Target, the quinol monooxygenase YgiN from Hyphomicrobiales: MSYIVVARWVAKKEHQGDIERILQEFVPQCLTEPGCRSFVAHQSVERPQEFLLYEHYGEEKDFTDHQATSHFKELVLQRAVPLLESRERVPYRILA

Starting antibody Fv: VH: QVQLVQSGAEVKKPGASVKVSCKASGYTFTDDYIHWVRQAPGQGLEWMGWISPKSGETNFAQIFQGRVTLTRDTSISTAYMDLNRLKSDDTAVYYCARDDLDFPGSVSIVLDVWGAGTTVTVSS VL: DIQMTQSPSSLSASVGDRVTITCQASQDTDEPLNWYQQQPGKAPKLLIYDDSKLQTGVPSRFSGSGSGTDFTFTISSLQPEDIGTYYCQQFFQQLTFGGGTKLEIK

In silico complex, binder last:
Amino acid sequence: MSYIVVARWVAKKEHQGDIERILQEFVPQCLTEPGCRSFVAHQSVERPQEFLLYEHYGEEKDFTDHQATSHFKELVLQRAVPLLESRERVPYRILA
Amino acid sequence: QVQLVQSGAEVKKPGASVKVSCKASGYTFTDDYIHWVRQAPGQGLEWMGWISPKSGETNFAQIFQGRVTLTRDTSISTAYMDLNRLKSDDTAVYYCARDDLDFPGSVSIVLDVWGAGTTVTVSS
Amino acid sequence: DIQMTQSPSSLSASVGDRVTITCQASQDTDEPLNWYQQQPGKAPKLLIYDDSKLQTGVPSRFSGSGSGTDFTFTISSLQPEDIGTYYCQQFFQQLTFGGGTKLEIK
Repeated sequence: MSYIVVARWVAKKEHQGDIERILQEFVPQCLTEPGCRSFVAHQSVERPQEFLLYEHYGEEKDFTDHQATSHFKELVLQRAVPLLESRERVPYRILA
Repeated sequence: QVQLVQSGAEVKKPGASVKVSCKASGYTFTDDYIHWVRQAPGQGLEWMGWISPKSGETNFAQIFQGRVTLTRDTSISTAYMDLNRLKSDDTAVYYCARDDLDFPGSVSIVLDVWGAGTTVTVSS
Repeated sequence: DIQMTQSPSSLSASVGDRVTITCQASQDTDEPLNWYQQQPGKAPKLLIYDDSKLQTGVPSRFSGSGSGTDFTFTISSLQPEDIGTYYCQQFFQQLTFGGGTKLEIK
């Protein structure tokens, strides 16, 4: 069954541009994963420090595989996370 | 086989600087991060920071900001840690450790290979 | 920053005993936790990663469990070579180690 992950990142004030560049590099690499069906990063129009990631995986194991990739560990854990005020990740299932 | 070989022990006076080297072999040096961790006598492990050998980018623990510099020379697969304005409580064993970005099945940052450590003694 | 509290700070046990060490994170980071062993005079060595996975070559008497803020490391039957100090570790913005648990043989 499809496995949806919605992530909300809030960048530190001085680092929103760094997060934009990281996501521009990160998303194309996520789309090379066999289990990643779509991955779209959004920036809030009214609050440009806020980012929404909509992630669609074939099943839950595909999300675990995503977290084990070198691009996730480098670009998310090593590079992005130190520049964020907060992040949340919440799984969803498709209703419609 | 993956190895990290560190430079030899150092004895320094307060106020001096020390530079510890960490030579990597058995893997592509630019593929993985190098972390530096120290351990004072009888104490636990204290993370100092990391360097990306590919880009040269670094990140430091807050308590070391302004005193530690991490560098590398990719032509000889070597990372360096410089600590300046040494104090007696900087006496410790300094380790380098590999953060394998491709570590199989892991979803976290793990330090899978460690150097043997470099003893730095700061005494007057 | 997160803090990692290990308990106990030291313990003494006999060969064959079941040994349990706990690690508590100051907040739930949703990050997995790793365990290292440092034998006397040696560098630390990875034993357990991502809460419960054994590193290659690590004996099956070692195990890890837990989630959220509470993590447990267990040696099912203590051996003489297991003497040393054990550290938990998590990465959340910075890399953080627990204070360590020194294990001695009676």

The site was a helical stretch of the target from Thr64 to Pro82, together with loop residue Leu84 and strand residues Glu85, Arg87 and Arg89. The heavy chain (H:) lay against the helical part, while the light chain (L:) reached from there to the strand. Numbering runs sequentially along each chain, and residues without a prefix belong to the target. All structures were modeled, and the effects on binding are estimates that no experiment has tested.

Round 1 applied H:G105M to the starting design, replacing a CDR-H3 glycine that had no steady target contact. The substitution was predicted to impair binding, and the complex could not be modeled with confidence. Glycine permits backbone angles that other residues resist, so the loop may have needed it for shape.

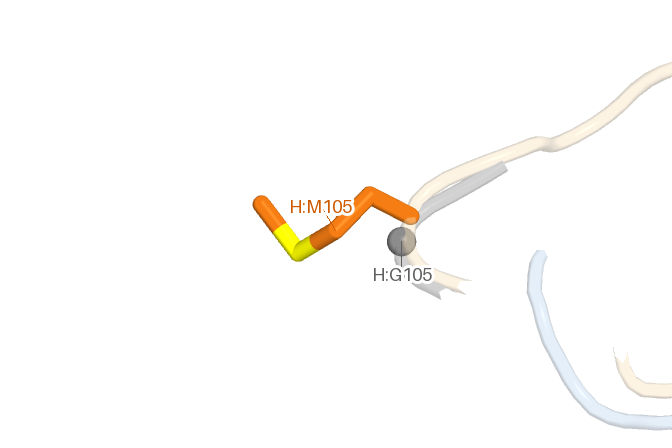
H:G105M, with no target residue near enough to draw; close-ups show the old side chain in gray, the new one in orange and target residues in blue. Throughout, dashed lines are the polar contacts of just the one model drawn; a bond that most other predictions lack is treated as absent in the text.

Round 2 combined H:W50Y and H:S106M. H:Trp50, in CDR-H2, had packed against Gln78, and the backbone of H:Ser106, in CDR-H3, had hydrogen-bonded to Lys73. The pair was predicted to impair binding. No reliable pose emerged, so neither the smaller ring nor the bulkier loop residue could be singled out.

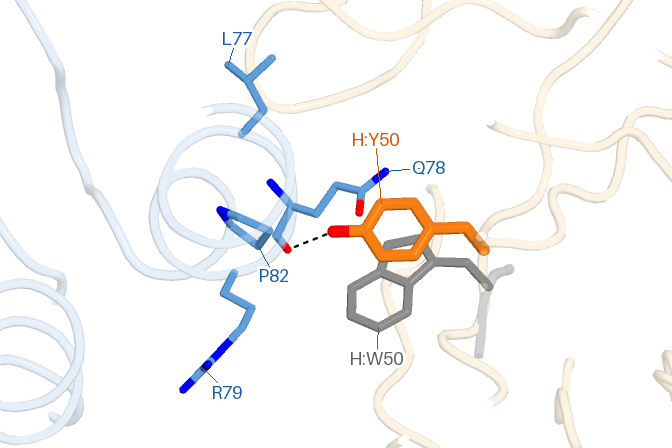
H:W50Y beside the target's Leu77, Gln78, Arg79 and Pro82.

Round 3 paired H:Y33N with H:S106D. H:Tyr33, in CDR-H1, had hydrogen-bonded to Glu74 and rested on Glu74 and Gln78, while H:Ser106 held Lys73 through its backbone. Again the substitutions were predicted to impair binding, and the pose was uncertain. Losing the serine was a possible common cause with round 2, though it never changed alone.

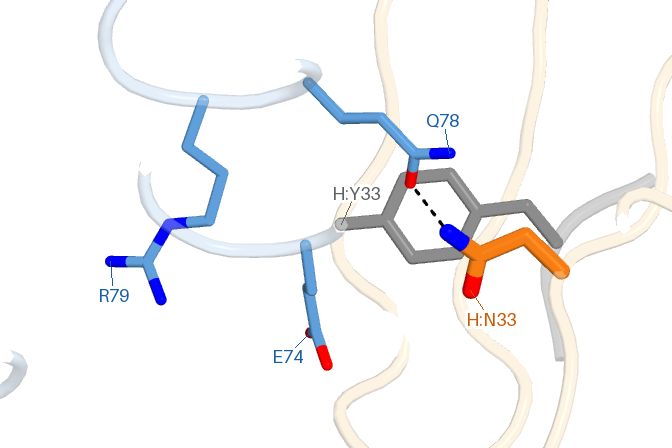
H:Y33N with the target's Glu74, Gln78 and Arg79.

In round 4, H:E57K reversed the charge of a CDR-H2 glutamate that formed a salt bridge with Arg79. Predicted binding was essentially unchanged. The lysine packed against Arg79 despite their like charges, suggesting that the salt bridge had been worth little.

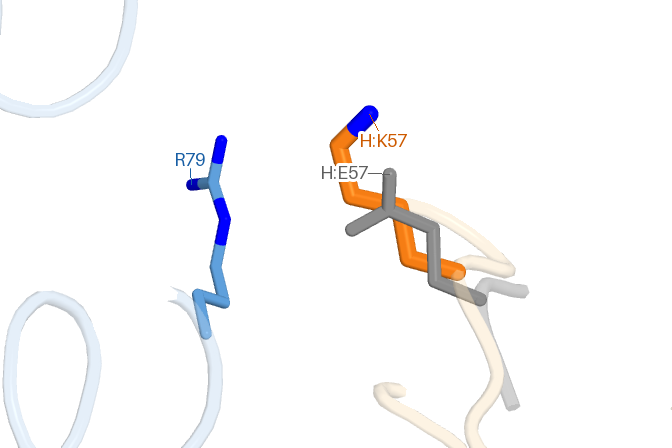
H:E57K next to the target's Arg79.

Round 5 added hydroxyl groups through H:V107T and L:F91Y. H:Val107, in CDR-H3, had lain against Gln67 and Ala68, and L:Phe91, in CDR-L3, against Leu77. Together they were predicted to improve binding, and this design became the current lead. Threonine kept the valine's packing, while tyrosine hydrogen-bonded to Gln78. Both may have suited partly polar surroundings, but their contributions were not separated.

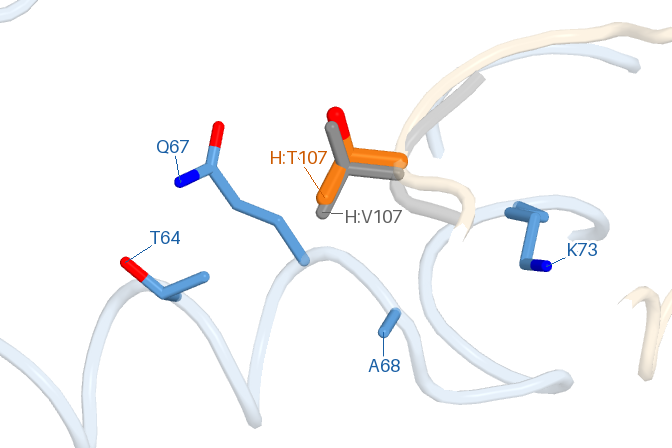
H:V107T among the target's Thr64, Gln67, Ala68 and Lys73.

Round 6 tried H:E57Q and L:Y91D, replacing the glutamate that packed and paired with Arg79 and the tyrosine bonded to Gln78. Binding was predicted to stay about level, so the current lead stood. The glutamine only grazed Arg79, and the aspartate scarcely reached Leu77. Unless the two effects canceled, neither original contact was essential.

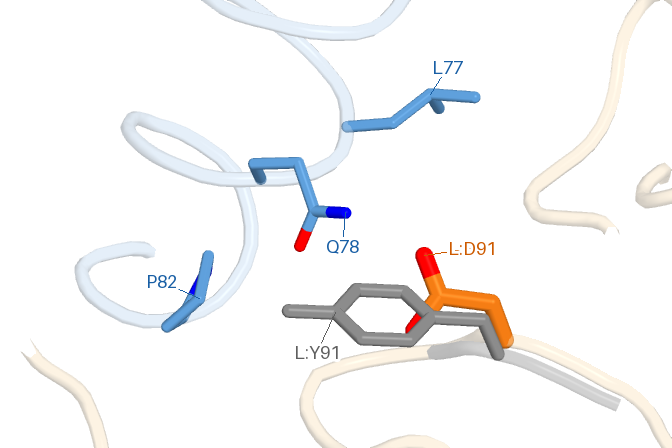
L:Y91D near the target's Leu77, Gln78 and Pro82.

Round 7 made H:D99N, neutralizing a CDR-H3 aspartate that hydrogen-bonded to Gln78. The prediction showed no appreciable change in binding, and the substitution was not kept. Asparagine preserved the bond, and L:Tyr91 gained packing and a hydrogen bond to the backbone of Gln78. A polar partner apparently sufficed here without a charge.

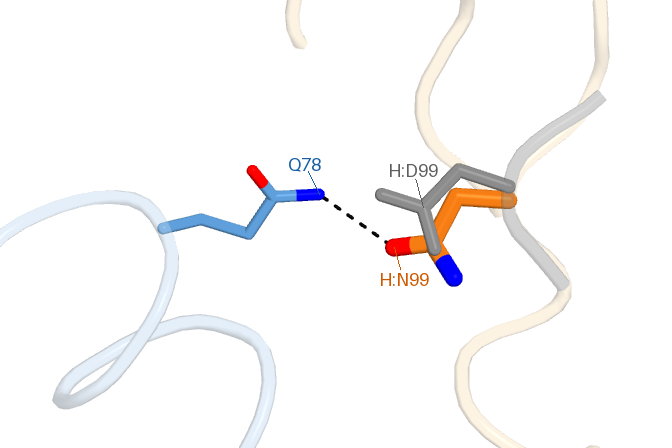
H:D99N and the target's Gln78.

Round 8 introduced H:D102L and H:S106P into CDR-H3. In the current lead, H:Asp102 only brushed Ser70 and Lys73, while H:Ser106 made its backbone bond to Lys73. The combination was predicted to impair binding severely and yielded no trustworthy pose. Proline restricts the backbone and could have distorted the loop, although the loss of aspartate may also have mattered.

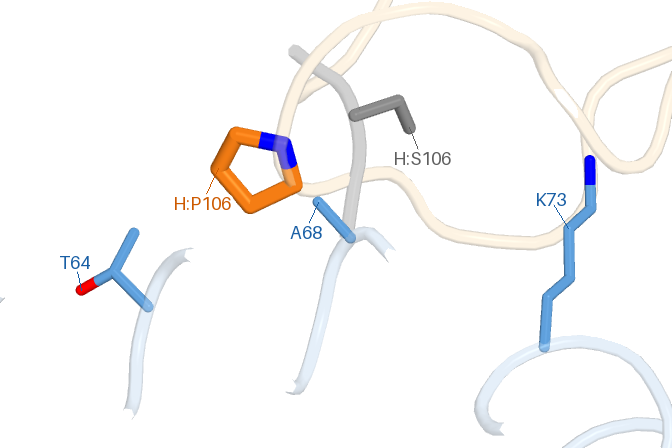
H:S106P with the target's Thr64, Ala68 and Lys73.

Round 9 brought together H:Y33G and H:E57L. The tyrosine had bonded to Glu74 and packed on Glu74 and Gln78, and the glutamate had packed and paired with Arg79. This pair was predicted to improve binding greatly and gave the new current lead. Glycine hardly touched Gln78, while leucine lay against Arg79, whose long carbon chain can suit a nonpolar neighbor. H:Asn59 now packed on Pro82, H:Leu101 packed on Gln78, and H:Ser106 gained another bond to Lys73. Meanwhile Gln78 lost its hydrogen bonds with H:Trp50 and L:Tyr91 and its packing with H:Ile109. Removing the ring may have let the loops settle differently, but the gain belonged to the pair.

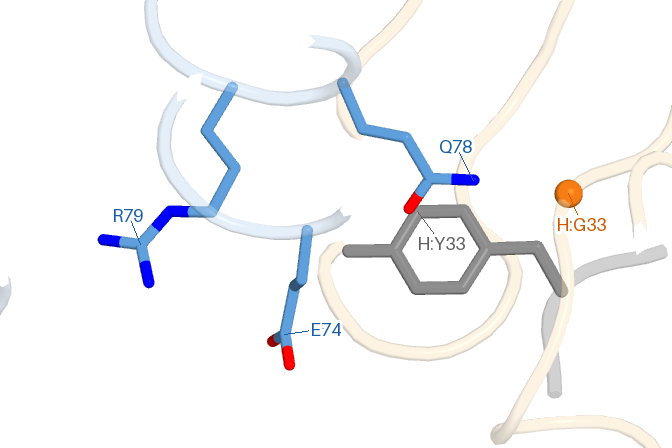
H:Y33G facing the target's Glu74, Gln78 and Arg79.

Round 10 tested H:S108V and L:F92E. H:Ser108, in CDR-H3, barely met Leu77, whereas L:Phe92, in CDR-L3, packed against Arg87 and bonded to it through the backbone. These were predicted to impair binding sharply. Valine added no real contact, glutamate kept only the backbone bond, and H:Ser106 lost a bond to Lys73. An aromatic face may have suited this arginine better than an opposite charge, or the valine may have disturbed CDR-H3.

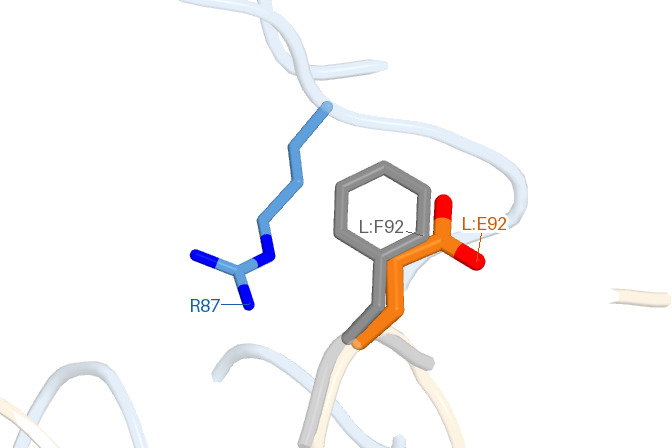
L:F92E beside the target's Arg87.

In round 11, H:S55D placed a negative charge at a CDR-H2 position with no steady target contact. It was predicted to improve binding and was carried into the current lead. The aspartate only skimmed Arg79, so direct contact did not explain the gain, though longer-range attraction to the arginine was plausible.

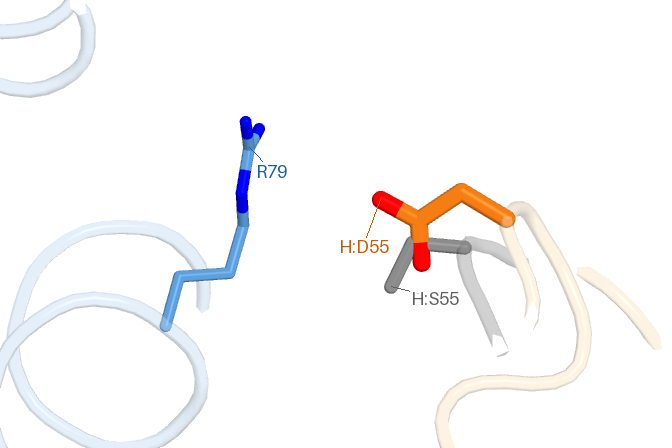
H:S55D near the target's Arg79.

Round 12 made H:S106N and H:T107K. The serine had held Lys73 through both backbone and side chain, and the threonine had packed on Gln67 and Ala68. The larger residues were predicted to impair binding substantially. Asparagine retained only the backbone bond and lysine packed only on Gln67, although L:Gln93 gained a bond to the backbone of Glu85. This part of the loop seemed to fit best with small side chains.

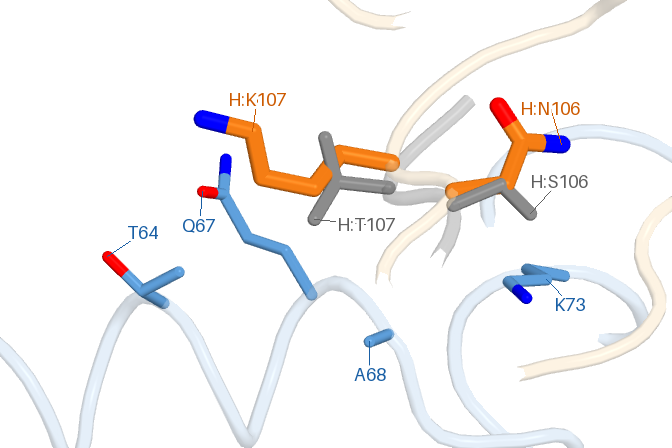
H:T107K and H:S106N with the target's Thr64, Gln67, Ala68 and Lys73.

Round 13 made L:Q55E at a CDR-L2 glutamine that lacked any stable target contact. Predicted binding hardly moved, and the current lead was retained. The glutamate likewise stayed clear of the target, which probably explained the indifference. L:Gln93 switched its hydrogen bond from the backbone of Leu84 to that of Glu85.

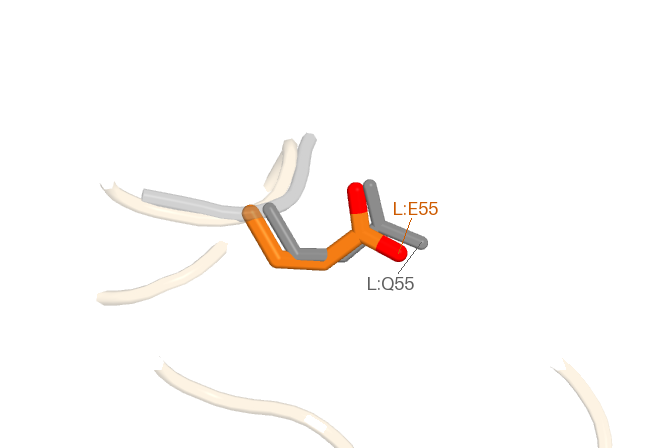
L:Q55E, with no target residue close enough to be drawn.

Round 14 combined H:L101T and H:F103D in CDR-H3. Both original residues had bonded to Lys73 through their backbones, and the leucine had also packed on Lys73, Glu74 and Gln78. The change was predicted to impair binding. Threonine barely reached Lys73 and aspartate made no steady contact, while L:Gln93 again picked up the Glu85 backbone. The hydrophobic side chains may have helped position the loop's backbone around the lysine.

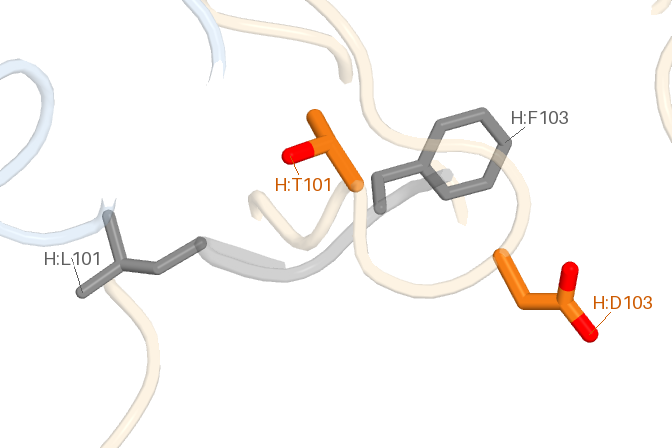
H:L101T and H:F103D, with the old binder laid onto the new pose and no target residue near enough to draw.

Round 15 tried H:G33H and H:S108D. The glycine had only grazed Gln78, and the serine had only grazed Lys73 and Leu77. The pair was predicted to impair binding strongly. Yet histidine packed on and bonded to Gln78, aspartate packed on Leu77, H:Trp50 reached Pro82, and L:Gln93 bonded to the Glu85 backbone. H:Ile109, however, lost its packing on Leu77. Putting a charge against that leucine, or restoring bulk at H:33, may have cost more than the new contacts repaid.

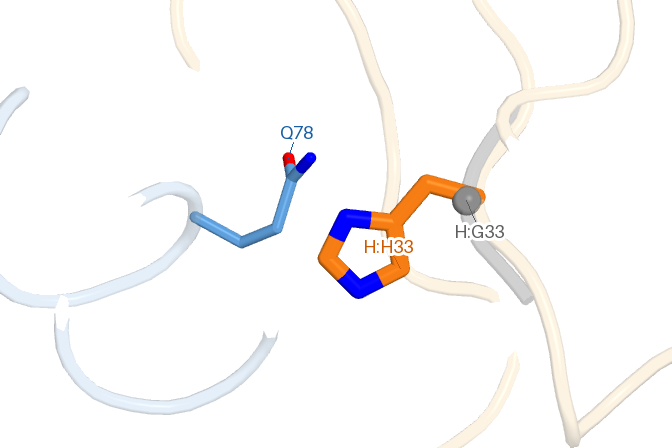
H:G33H against the target's Gln78.

Round 16 made H:L57V and H:T107V, replacing the leucine on Arg79 and the threonine on Gln67 and Ala68. Though chemically modest, they were predicted to impair binding greatly. H:Val107 kept the same packing, but H:Val57 barely reached Arg79, H:Leu101 lost Gln78, and H:Ser106 lost a bond to Lys73. The shorter reach at H:57, the missing hydroxyl at H:107, or both may have loosened the fit.

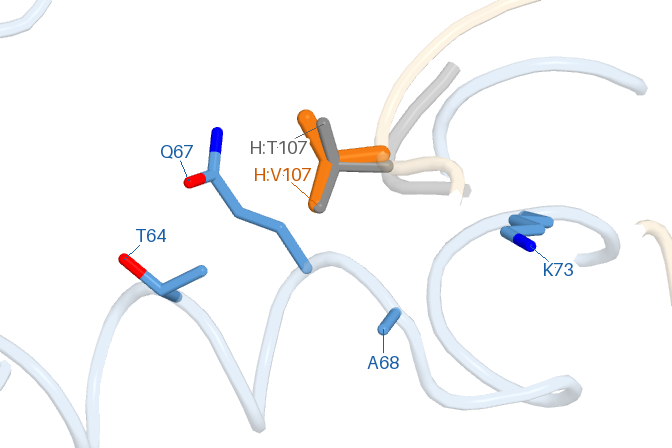
H:T107V with the target's Thr64, Gln67, Ala68 and Lys73.

The best design was the lead from round 11, carrying H:Y33G, H:S55D, H:E57L, H:V107T and L:F91Y. It had a confidently modeled interface and was predicted to bind far better than the start.

Its sequence: VH: QVQLVQSGAEVKKPGASVKVSCKASGYTFTDDGIHWVRQAPGQGLEWMGWISPKDGLTNFAQIFQGRVTLTRDTSISTAYMDLNRLKSDDTAVYYCARDDLDFPGSTSIVLDVWGAGTTVTVSS VL: DIQMTQSPSSLSASVGDRVTITCQASQDTDEPLNWYQQQPGKAPKLLIYDDSKLQTGVPSRFSGSGSGTDFTFTISSLQPEDIGTYYCQQYFQQLTFGGGTKLEIK

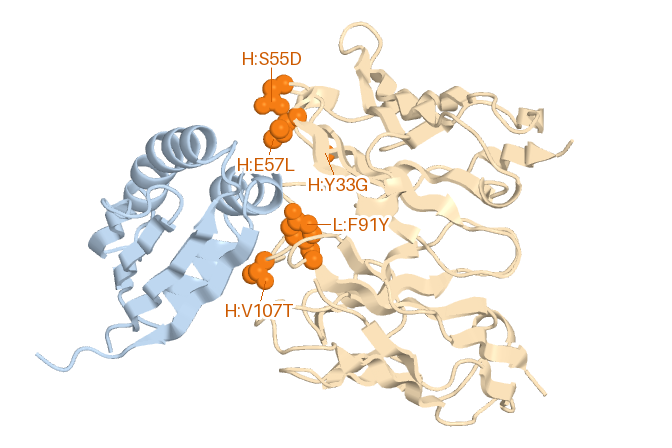
The whole final complex, with the target in pale blue, the binder in pale orange and side chains that differ from the start as orange spheres.

Overall, the predictions favored a CDR-H3 that held Lys73 through the backbones of H:Leu101, H:Phe103 and H:Ser106, with glycine at H:105, small hydroxyl residues at H:106 to H:108, and H:Ile109 against Leu77. Around Gln78 they favored packing from H:Trp50 and H:Leu101 and a hydrogen-bonding partner at H:99, charged or neutral. Glycine at H:33 did well together with leucine at H:57, which packed on Arg79, and aspartate at H:55 helped further. H:Lys54 paired with Glu74 in the best model, though it was never varied.

On the light chain, the favored design placed L:Tyr91 on Leu77 and Val81, although that position appeared tolerant, and an aromatic L:Phe92 on Arg87. The acidic L:Asp30 and L:Glu31 paired with the strand's arginines and L:Gln93 bonded to the Leu84 backbone, all three untested by substitution. The predictions argued against larger or rigid residues at H:105 to H:108, polar replacements for the hydrophobic residues of CDR-H3, and trading the ring at L:92 for a charge. Most of that evidence came from paired substitutions, so it applied more firmly to those combinations than to any single residue.